Shaping a Helical Minibinder to a Christensenella Cupin Domain Protein

The site considered here, on a cupin domain protein from Christensenella, mixes hydrophobic side chains with acidic ones and with stretches of loop whose backbone is open to solvent. A binder must cover nonpolar surface without stranding the polar groups beside it, which lose their water as the proteins meet. The starting design, an 89-residue minibinder, faces this surface with its first two helices.

Target sequence: MERQGLNKKAEKGNKMKLLIQDWKDGLIDGVEVQMINEVRPTGDYFDWRPSDIVTKFATNEISGGLVEGRFKPIEYDEVEYHIDAEVFYFVSGEGVMLFCDLREGEAVPESYVMLRVKAGMQISVSPGKAHFVPISTNRSEPVKAAVVSPKMEALMVPLKERAEA

Starting binder sequence: SLFREAVRLIDRYIRAMQEIAAAGDEELLQLFYELASKLMRAAKNPTEDTEEELRELIADGAEVVEGYEDGSMSREELKERAREILAKH

Predicted structure:
């Protein structure tokens, strides 16, 4: 005999539905973004596309890595942060990244921003700014970024309200 | 919780390090960086065996950043105390 509990109701949900936003100056405190799309100077076999973003690290032992986000439903249950800056250079694909503030060690849902990311974008994340890895929005292609940062720990912070788009 | 205390303390270190970097005191900056790194590492993977150590590190770390924030410790006192704490932990 199958029983259905009447005290299980339609969940309002522990989630926040976000619009995916395109970058504009001042959109996210503690984050600087630039599309590196201007060509200078000309060579016969190369182009140089300088950035105006200057990132200051507290240490001179700089490392990094490569992050690859695959296609999935756009849902974040956690964010991370570091004690120093972290720079992302998006090299292929398109996707999103979640950013938010921390207050008293907890994520602030009112501060959630779901940022569109894509190849050619440079993102500098300030120390203590919460974020997580990119998610691809293209079923056929991951989104990839080269990351420049010190070797440093990531502290994971669970989201009480899941961030979705 | 102990995790939340660590996160709040790390936040204070991040702010302090930005100010110290702007003031150009590289030695104090590196000492605070090492303290914050130890706090981050201890908070990332807590175990029953390391919980008391994290409590002691939080108490010691709070003493130093508070002395910086309220001006009750000179730069040299901060450096000496930070070195003692780093050697202890």
């Amino acid at each position: 005999m199958e029983r259905q509990g009447l005290n299980k109701k339609a969940e309002k949900g522990n989630k926040m539905k976000l619009l995916i936003q395109d970058w504009k100056d001042g959109l996210i405190d503690g984050v600087e973004v630039q599309m590196i799309n201007e060509v200078r100077p000309t060579g016969d076999y190369f182009d140089w596309r300088p950035s105006d973003i200057v990132t200051k690290f507290a240490t001179n032992e700089i490392s990094g890595g490569l992050v690859e986000g695959r296609f999935k439903p756009i849902e974040y249950d956690e964010v991370e942060y570091h004690i120093d800056a972290e720079v992302f250079y998006f090299v292929s694909g398109e996707g999103v990244m979640l950013f938010c503030d921390l207050r008293e060690g907890e994520a602030v849902p009112e501060s959630y921003v779901m940022l569109r990311v894509k190849a050619g974008m440079q993102i500098s994340v300030s120390p203590g700014k919460a974020h997580f890895v990119p998610i691809s929005t293209n079923r056929s292609e991951p989104v990839k970024a080269a990351v420049v940062s010190p070797k440093m720990e990531a502290l994971m912070v669970p989201l009480k309200e899941r961030a979705e788009a | 919780s102990l995790f939340r205390e660590a996160v709040r303390l790390i936040d204070r270190y991040i702010r302090a390090m930005q100010e110290i970097a702007a003031a150009g005191d590289e030695e104090l900056l590196q000492l605070f960086y090492e303290l914050a790194s130890k706090l981050m590492r201890a908070a990332k993977n807590p175990t029953e065996d390391t919980e008391e150590e994290l409590r002691e590190l939080i108490a010691d770390g709070a003493e130093v950043v508070e002395g910086y924030e309220d001006g009750s410790m000179s730069r040299e006192e901060l450096k000496e105390r930070a070195r003692e704490i780093l050697a202890k932990h």

All structures and outcomes described here are computed predictions, untested by experiment. Each mutant is made from, and compared with, the best binder so far, called the working design. At the outset, helix 1 runs past target L155, the E104 to E106 loop, Y81 and P127, while helix 2 stretches from target A58 across I83 to E153.

Mutating M to W at position 40 is expected to give a much weaker binder. From helix 2, the methionine lies against target Y81, H82, E153 and L155. Tryptophan picks up target A154 but leaves Y81 and H82, and the binder's V7 and Q30 also lose contacts, suggesting that the rigid indole disturbs the seating of both helices.

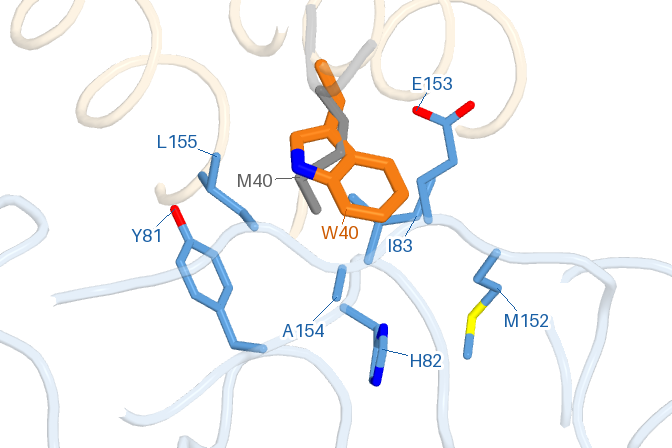
M to W at position 40, with the old side chain gray, the new one orange and target residues, including Y81, H82, E153 and L155, blue. The close-ups each come from a single predicted structure, whose polar contacts are dashed; the text goes by what most predictions agree on, which may be fewer bonds.

With A to Q at position 21, a stronger binder is expected. Alanine makes no lasting contact from this part of helix 1, whereas glutamine hydrogen bonds to the backbone of target F57, its amide apparently reaching far enough to satisfy the loop. This mutant becomes the working design.

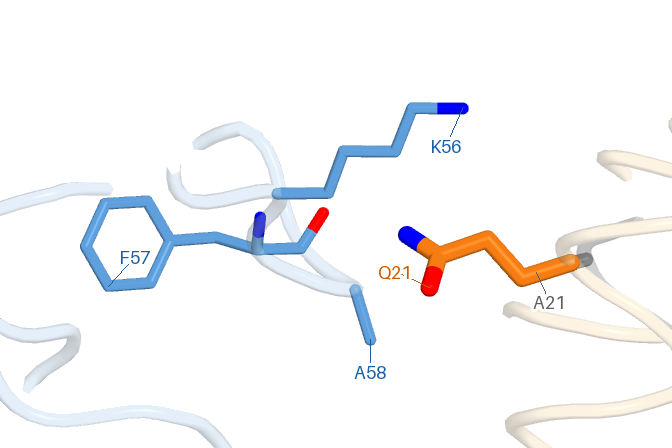
A to Q at position 21, beside target K56, F57 and A58.

Changing K to R at position 44 leaves predicted binding about the same. Either cation forms a salt bridge from helix 2 to target E153, and the working design keeps its lysine.

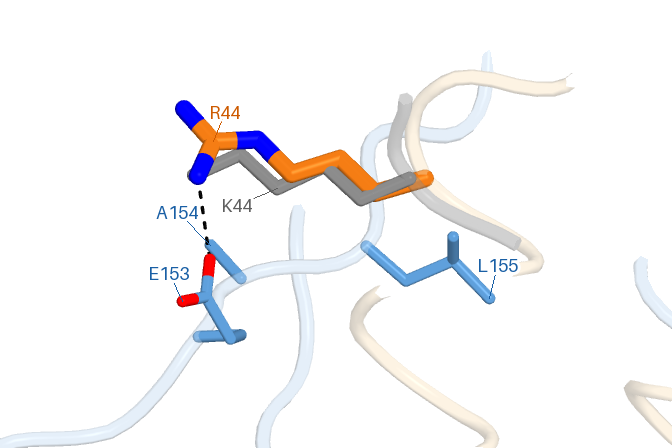
K to R at position 44, beside target E153, A154 and L155.

A mutant combining R to A at position 4, R to T at position 8, Q to G at position 21 and K to I at position 44 is expected to be a weaker binder. The salt bridges from positions 8 and 44 to target E104 and E153 disappear, as does the bond to the target's F57 backbone. Any of these polar losses could contribute.

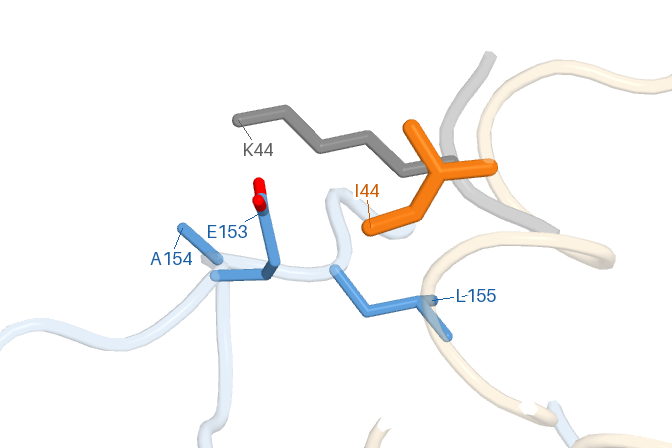
K to I at position 44, near target E153, A154 and L155.

Pairing V to N at position 7 with R to K at position 8 yields what is expected to be a stronger binder. Valine simply rests against target G105, but asparagine hydrogen bonds to that residue's backbone and to target Y81. Lysine preserves the salt bridge to target E104, and binder A43 gains contact with target L155. The new amide is the likelier cause, although the pair is tested together. Both mutations are carried forward.

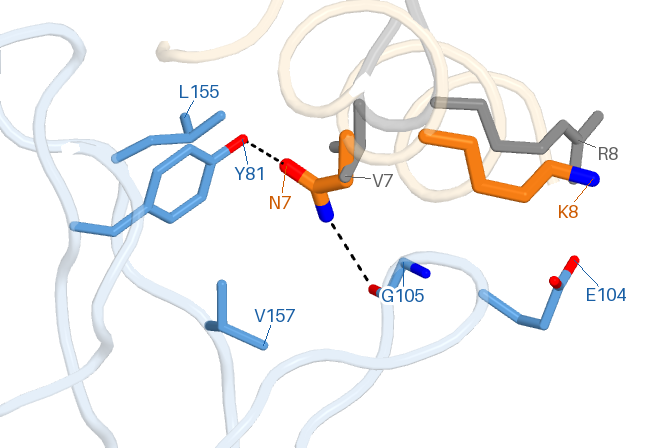
V to N at position 7 and R to K at position 8, near target Y81, E104 and G105.

Together, N to V at position 7, K to R at position 8, Q to A at position 21 and L to A at position 29 are expected to make a much weaker binder. The reversions remove the hydrogen bonds to target Y81, G105 and F57. On helix 2, alanine falls short of target A58, which leucine touched, and binder Q30 loses its bond there, so the interface appears to loosen at both ends.

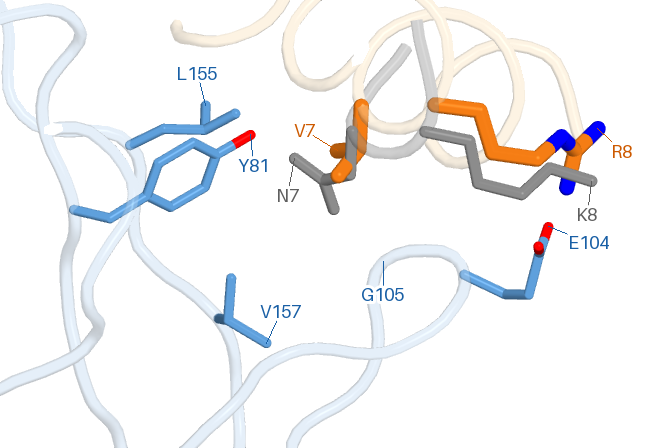
N to V at position 7 and K to R at position 8, near target Y81, E104 and G105.

The mutant with M to V at position 40 is expected to be a weaker binder. Valine retains target E153 but no longer meets Y81, H82, I83 or L155. Since both a larger and a smaller residue fare worse, methionine's slender, flexible reach seems to matter more than hydrophobicity alone.

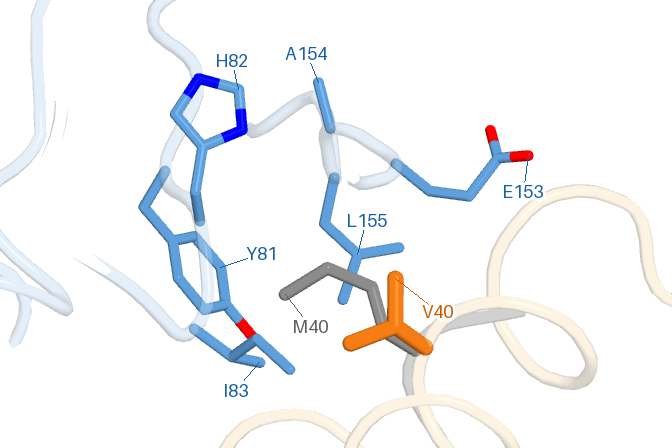
M to V at position 40, among target Y81, H82, I83, E153 and L155.

Introducing F to R at position 3, D to L at position 11, K to R at position 44 and E to K at position 51 is predicted to produce a stronger binder. R3 keeps the phenylalanine's contact with target L155 and adds a hydrogen bond to the target's M156 backbone. L11 covers target Y81 and L102, where aspartate had no stable partner. R44 still pairs with target E153, K51 on helix 3 stays clear of the target, and binder K8 loses its salt bridge. Positions 3 and 11 offer the most plausible explanation, though neither is isolated. All four mutations enter the working design.

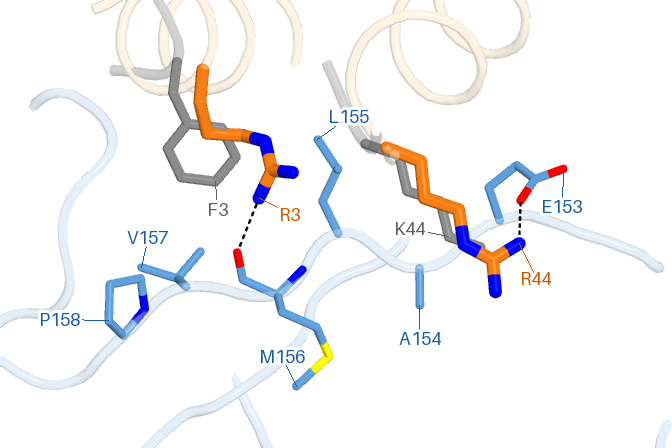
F to R at position 3 and K to R at position 44, along target E153 to P158.

For I to Y at position 14 with E to S at position 26, the expectation is a much weaker binder. Isoleucine sits among target Y81, I83 and P127, while the glutamate only grazes target A58. The mutant cannot be placed reliably on the target, so crowding by the tyrosine ring remains a conjecture.

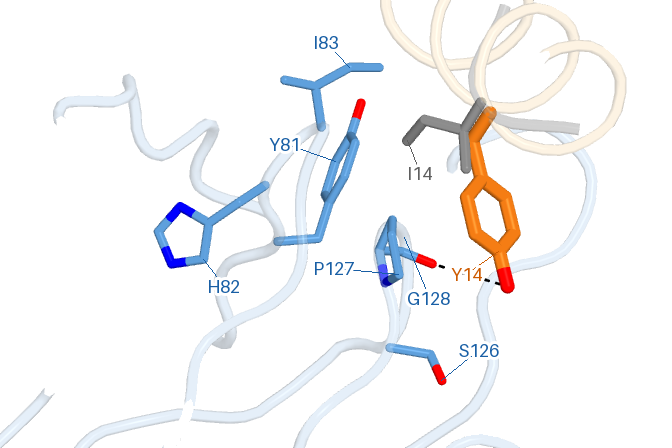
I to Y at position 14, with target Y81, I83 and P127.

Mutating Y to S at position 33 and A to V at position 43 is expected to leave a far weaker binder. Tyrosine spans target A58, T59, I83 and D84, whereas serine scarcely reaches I83. Valine keeps alanine's contact with target L155, but binder A36 and M40 lose packing. Removing the broad ring probably undermines helix 2, though the added bulk at position 43 may contribute.

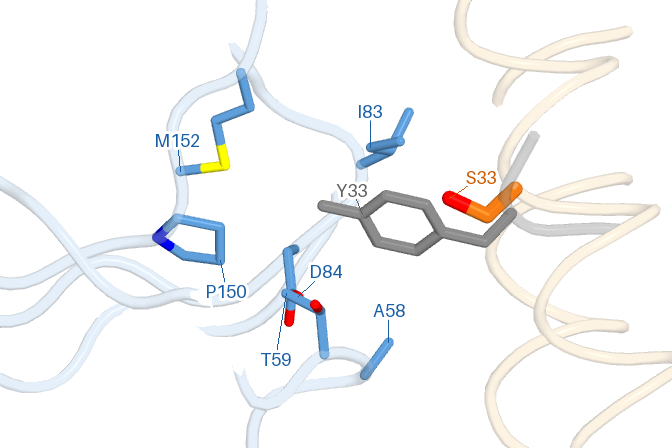
Y to S at position 33, facing target A58, T59, I83 and D84.

With L to D at position 11 and M to V at position 40, a much weaker binder is predicted. Aspartate gives up target Y81 and L102, and valine holds only target E153 and L155. Both helices thus withdraw nonpolar cover from Y81, which may explain the size of the decline.

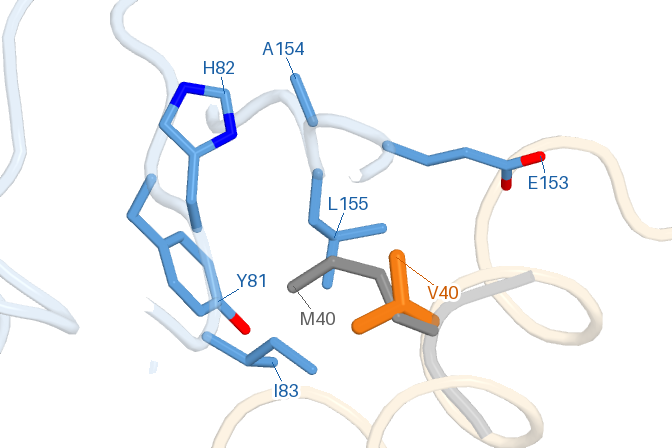
M to V at position 40, with target Y81 to I83 and E153 to L155.

The combination of N to I at position 7 and L to I at position 29 is expected to be a much weaker binder. I7 touches target Y81, G105 and L155, but its side chain cannot hydrogen bond. I29, branched closer to the backbone than leucine, only brushes target A58, and binder Q21 loses its bond to target F57. Extra hydrophobic contact apparently does not repay these losses.

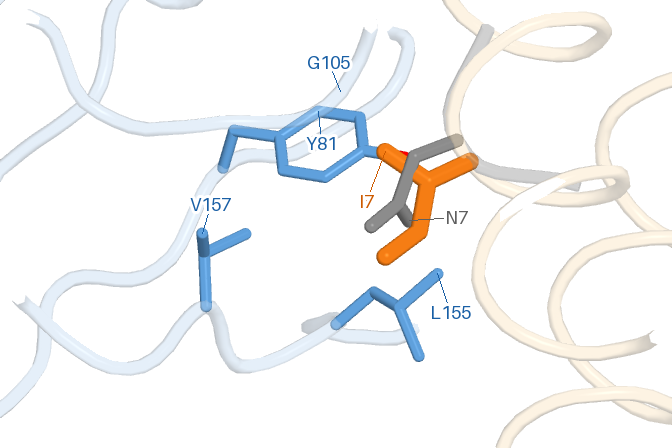
N to I at position 7, near target Y81, G105 and L155.

A mutant carrying N to V at position 7, K to R at position 8, M to V at position 17 and S to R at position 37 is expected to be a far weaker binder. R37 gains a hydrogen bond to the backbone of target K151, but asparagine's side-chain bonds vanish, and binder L29 and A36 part from target A58 and I83, respectively. R8 still touches target E104 and position 17 stays marginal, so the losses seem to outweigh the new bond.

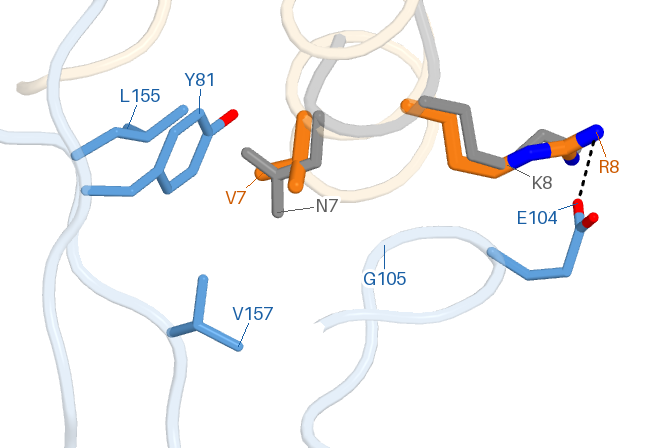
N to V at position 7 and K to R at position 8, with target Y81, E104, G105 and L155.

Combining N to Q at position 7, Q to H at position 30, M to L at position 40 and A to W at position 43 is predicted to give a much weaker binder. Glutamine retains an amide yet loses asparagine's hydrogen bonds, suggesting that length matters there. Histidine drops the bond to the target's A58 backbone, leucine keeps only target E153 and L155, and tryptophan meets L155 as alanine did. No single mutation can be blamed.

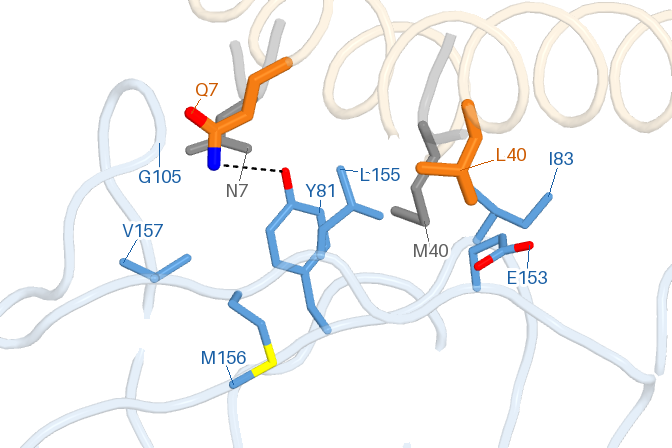
M to L at position 40 and N to Q at position 7, among target Y81, I83, G105, E153 and L155.

When N to V at position 7 accompanies Q to G at position 21, a far weaker binder is expected. Valine's backbone hydrogen bonds to target Y81, but the bond to target G105 is gone, and glycine has no side chain to reach target F57. A new bond from binder Y33 to target D84 apparently fails to compensate.

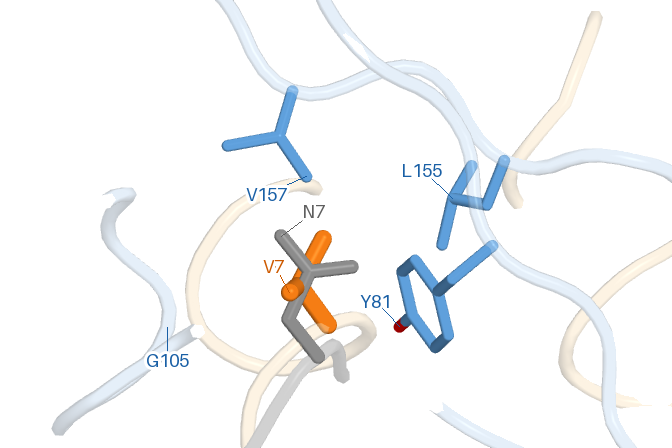
N to V at position 7, near target Y81, G105 and L155.

On its own, Y to H at position 33 is expected to make a weaker binder. The smaller, more polar ring stays against target I83 but releases A58, T59 and D84, which argues that tyrosine's span between these loops is useful.

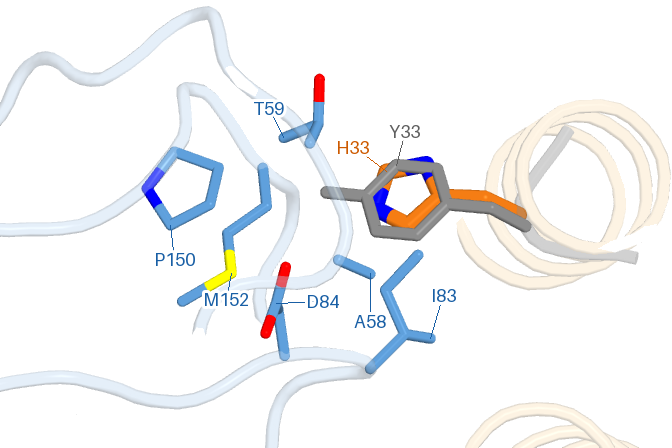
Y to H at position 33, facing target A58, T59, I83 and D84.

The mutant with L to E at position 11 and Q to D at position 30 is expected to be a weaker binder. Glutamate leaves target Y81 and only skims L102 to G105, where the nearby E104 may repel it. Aspartate, shorter than glutamine and unable to donate a hydrogen bond when charged, loses the link to the target's A58 backbone. Either change could be responsible.

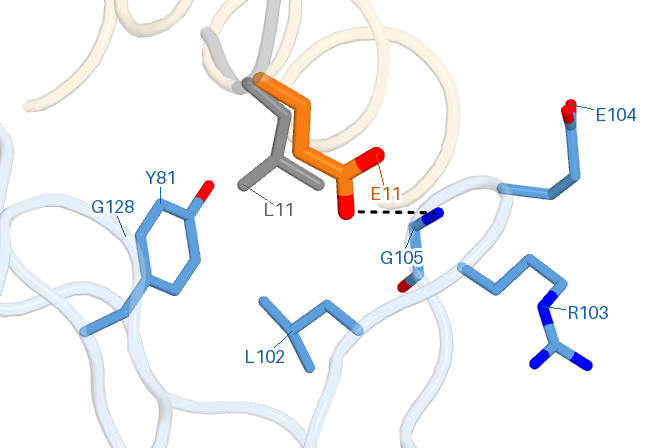
L to E at position 11, near target Y81, L102 and E104.

Taken alone, N to V at position 7 is predicted to yield a weaker binder. Valine lies against target Y81, G105 and L155 and bonds to Y81 through its backbone, but both of the amide's hydrogen bonds are lost. This single reversion supports asparagine as the source of the earlier gain at positions 7 and 8.

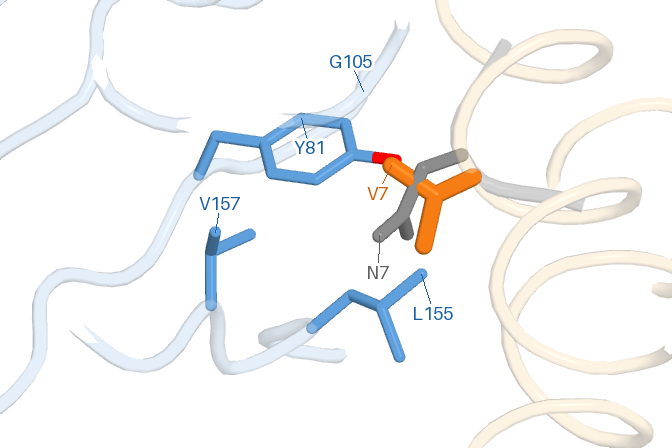
N to V at position 7, with target Y81, G105, L155 and V157.

The best design overall is the last working design, which carries R3, N7, K8, L11, Q21, R44 and K51. Its interface is predicted with confidence, and it is expected to be a much stronger binder than the starting design.

Final binder sequence: SLRREANKLILRYIRAMQEIQAAGDEELLQLFYELASKLMRAARNPTEDTKEELRELIADGAEVVEGYEDGSMSREELKERAREILAKH

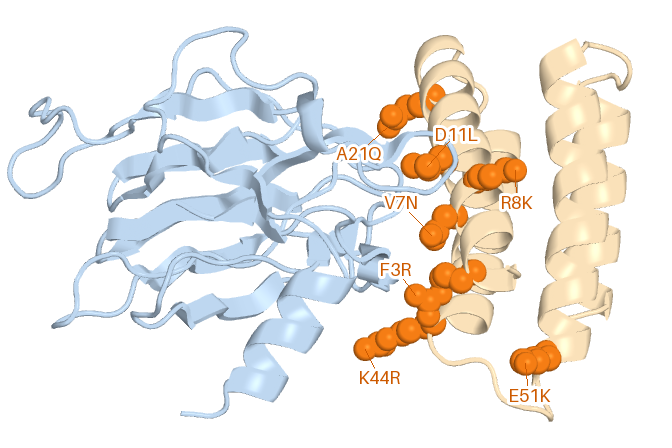
The final complex, with the target pale blue, the binder pale orange and the side chains that differ from the start as orange spheres.

The predictions favor a closely fitted nonpolar center over target Y81, I83, L102 and L155, built from leucine at binder position 11, isoleucine at 14, a broad tyrosine ring at 33 and flexible methionine at 40. Around it, they favor amides of suitable length to reach loop backbone: binder N7 to target G105, and also to the Y81 side chain, Q21 to target F57, and Q30 to target A58, which binder L29 also covers. Cations at positions 4, 8, 41 and 44 face target E106, E104 and E153, and binder R3 reaches the target's M156 backbone, although their separate contributions are unresolved and lysine serves about as well as arginine at 44. The predictions argue against bulky or branched residues at 40, smaller side chains at 33 and nonpolar residues at 7. Less certainly, since these come only in combination, they also disfavor acids at 11 and a large ring at 14.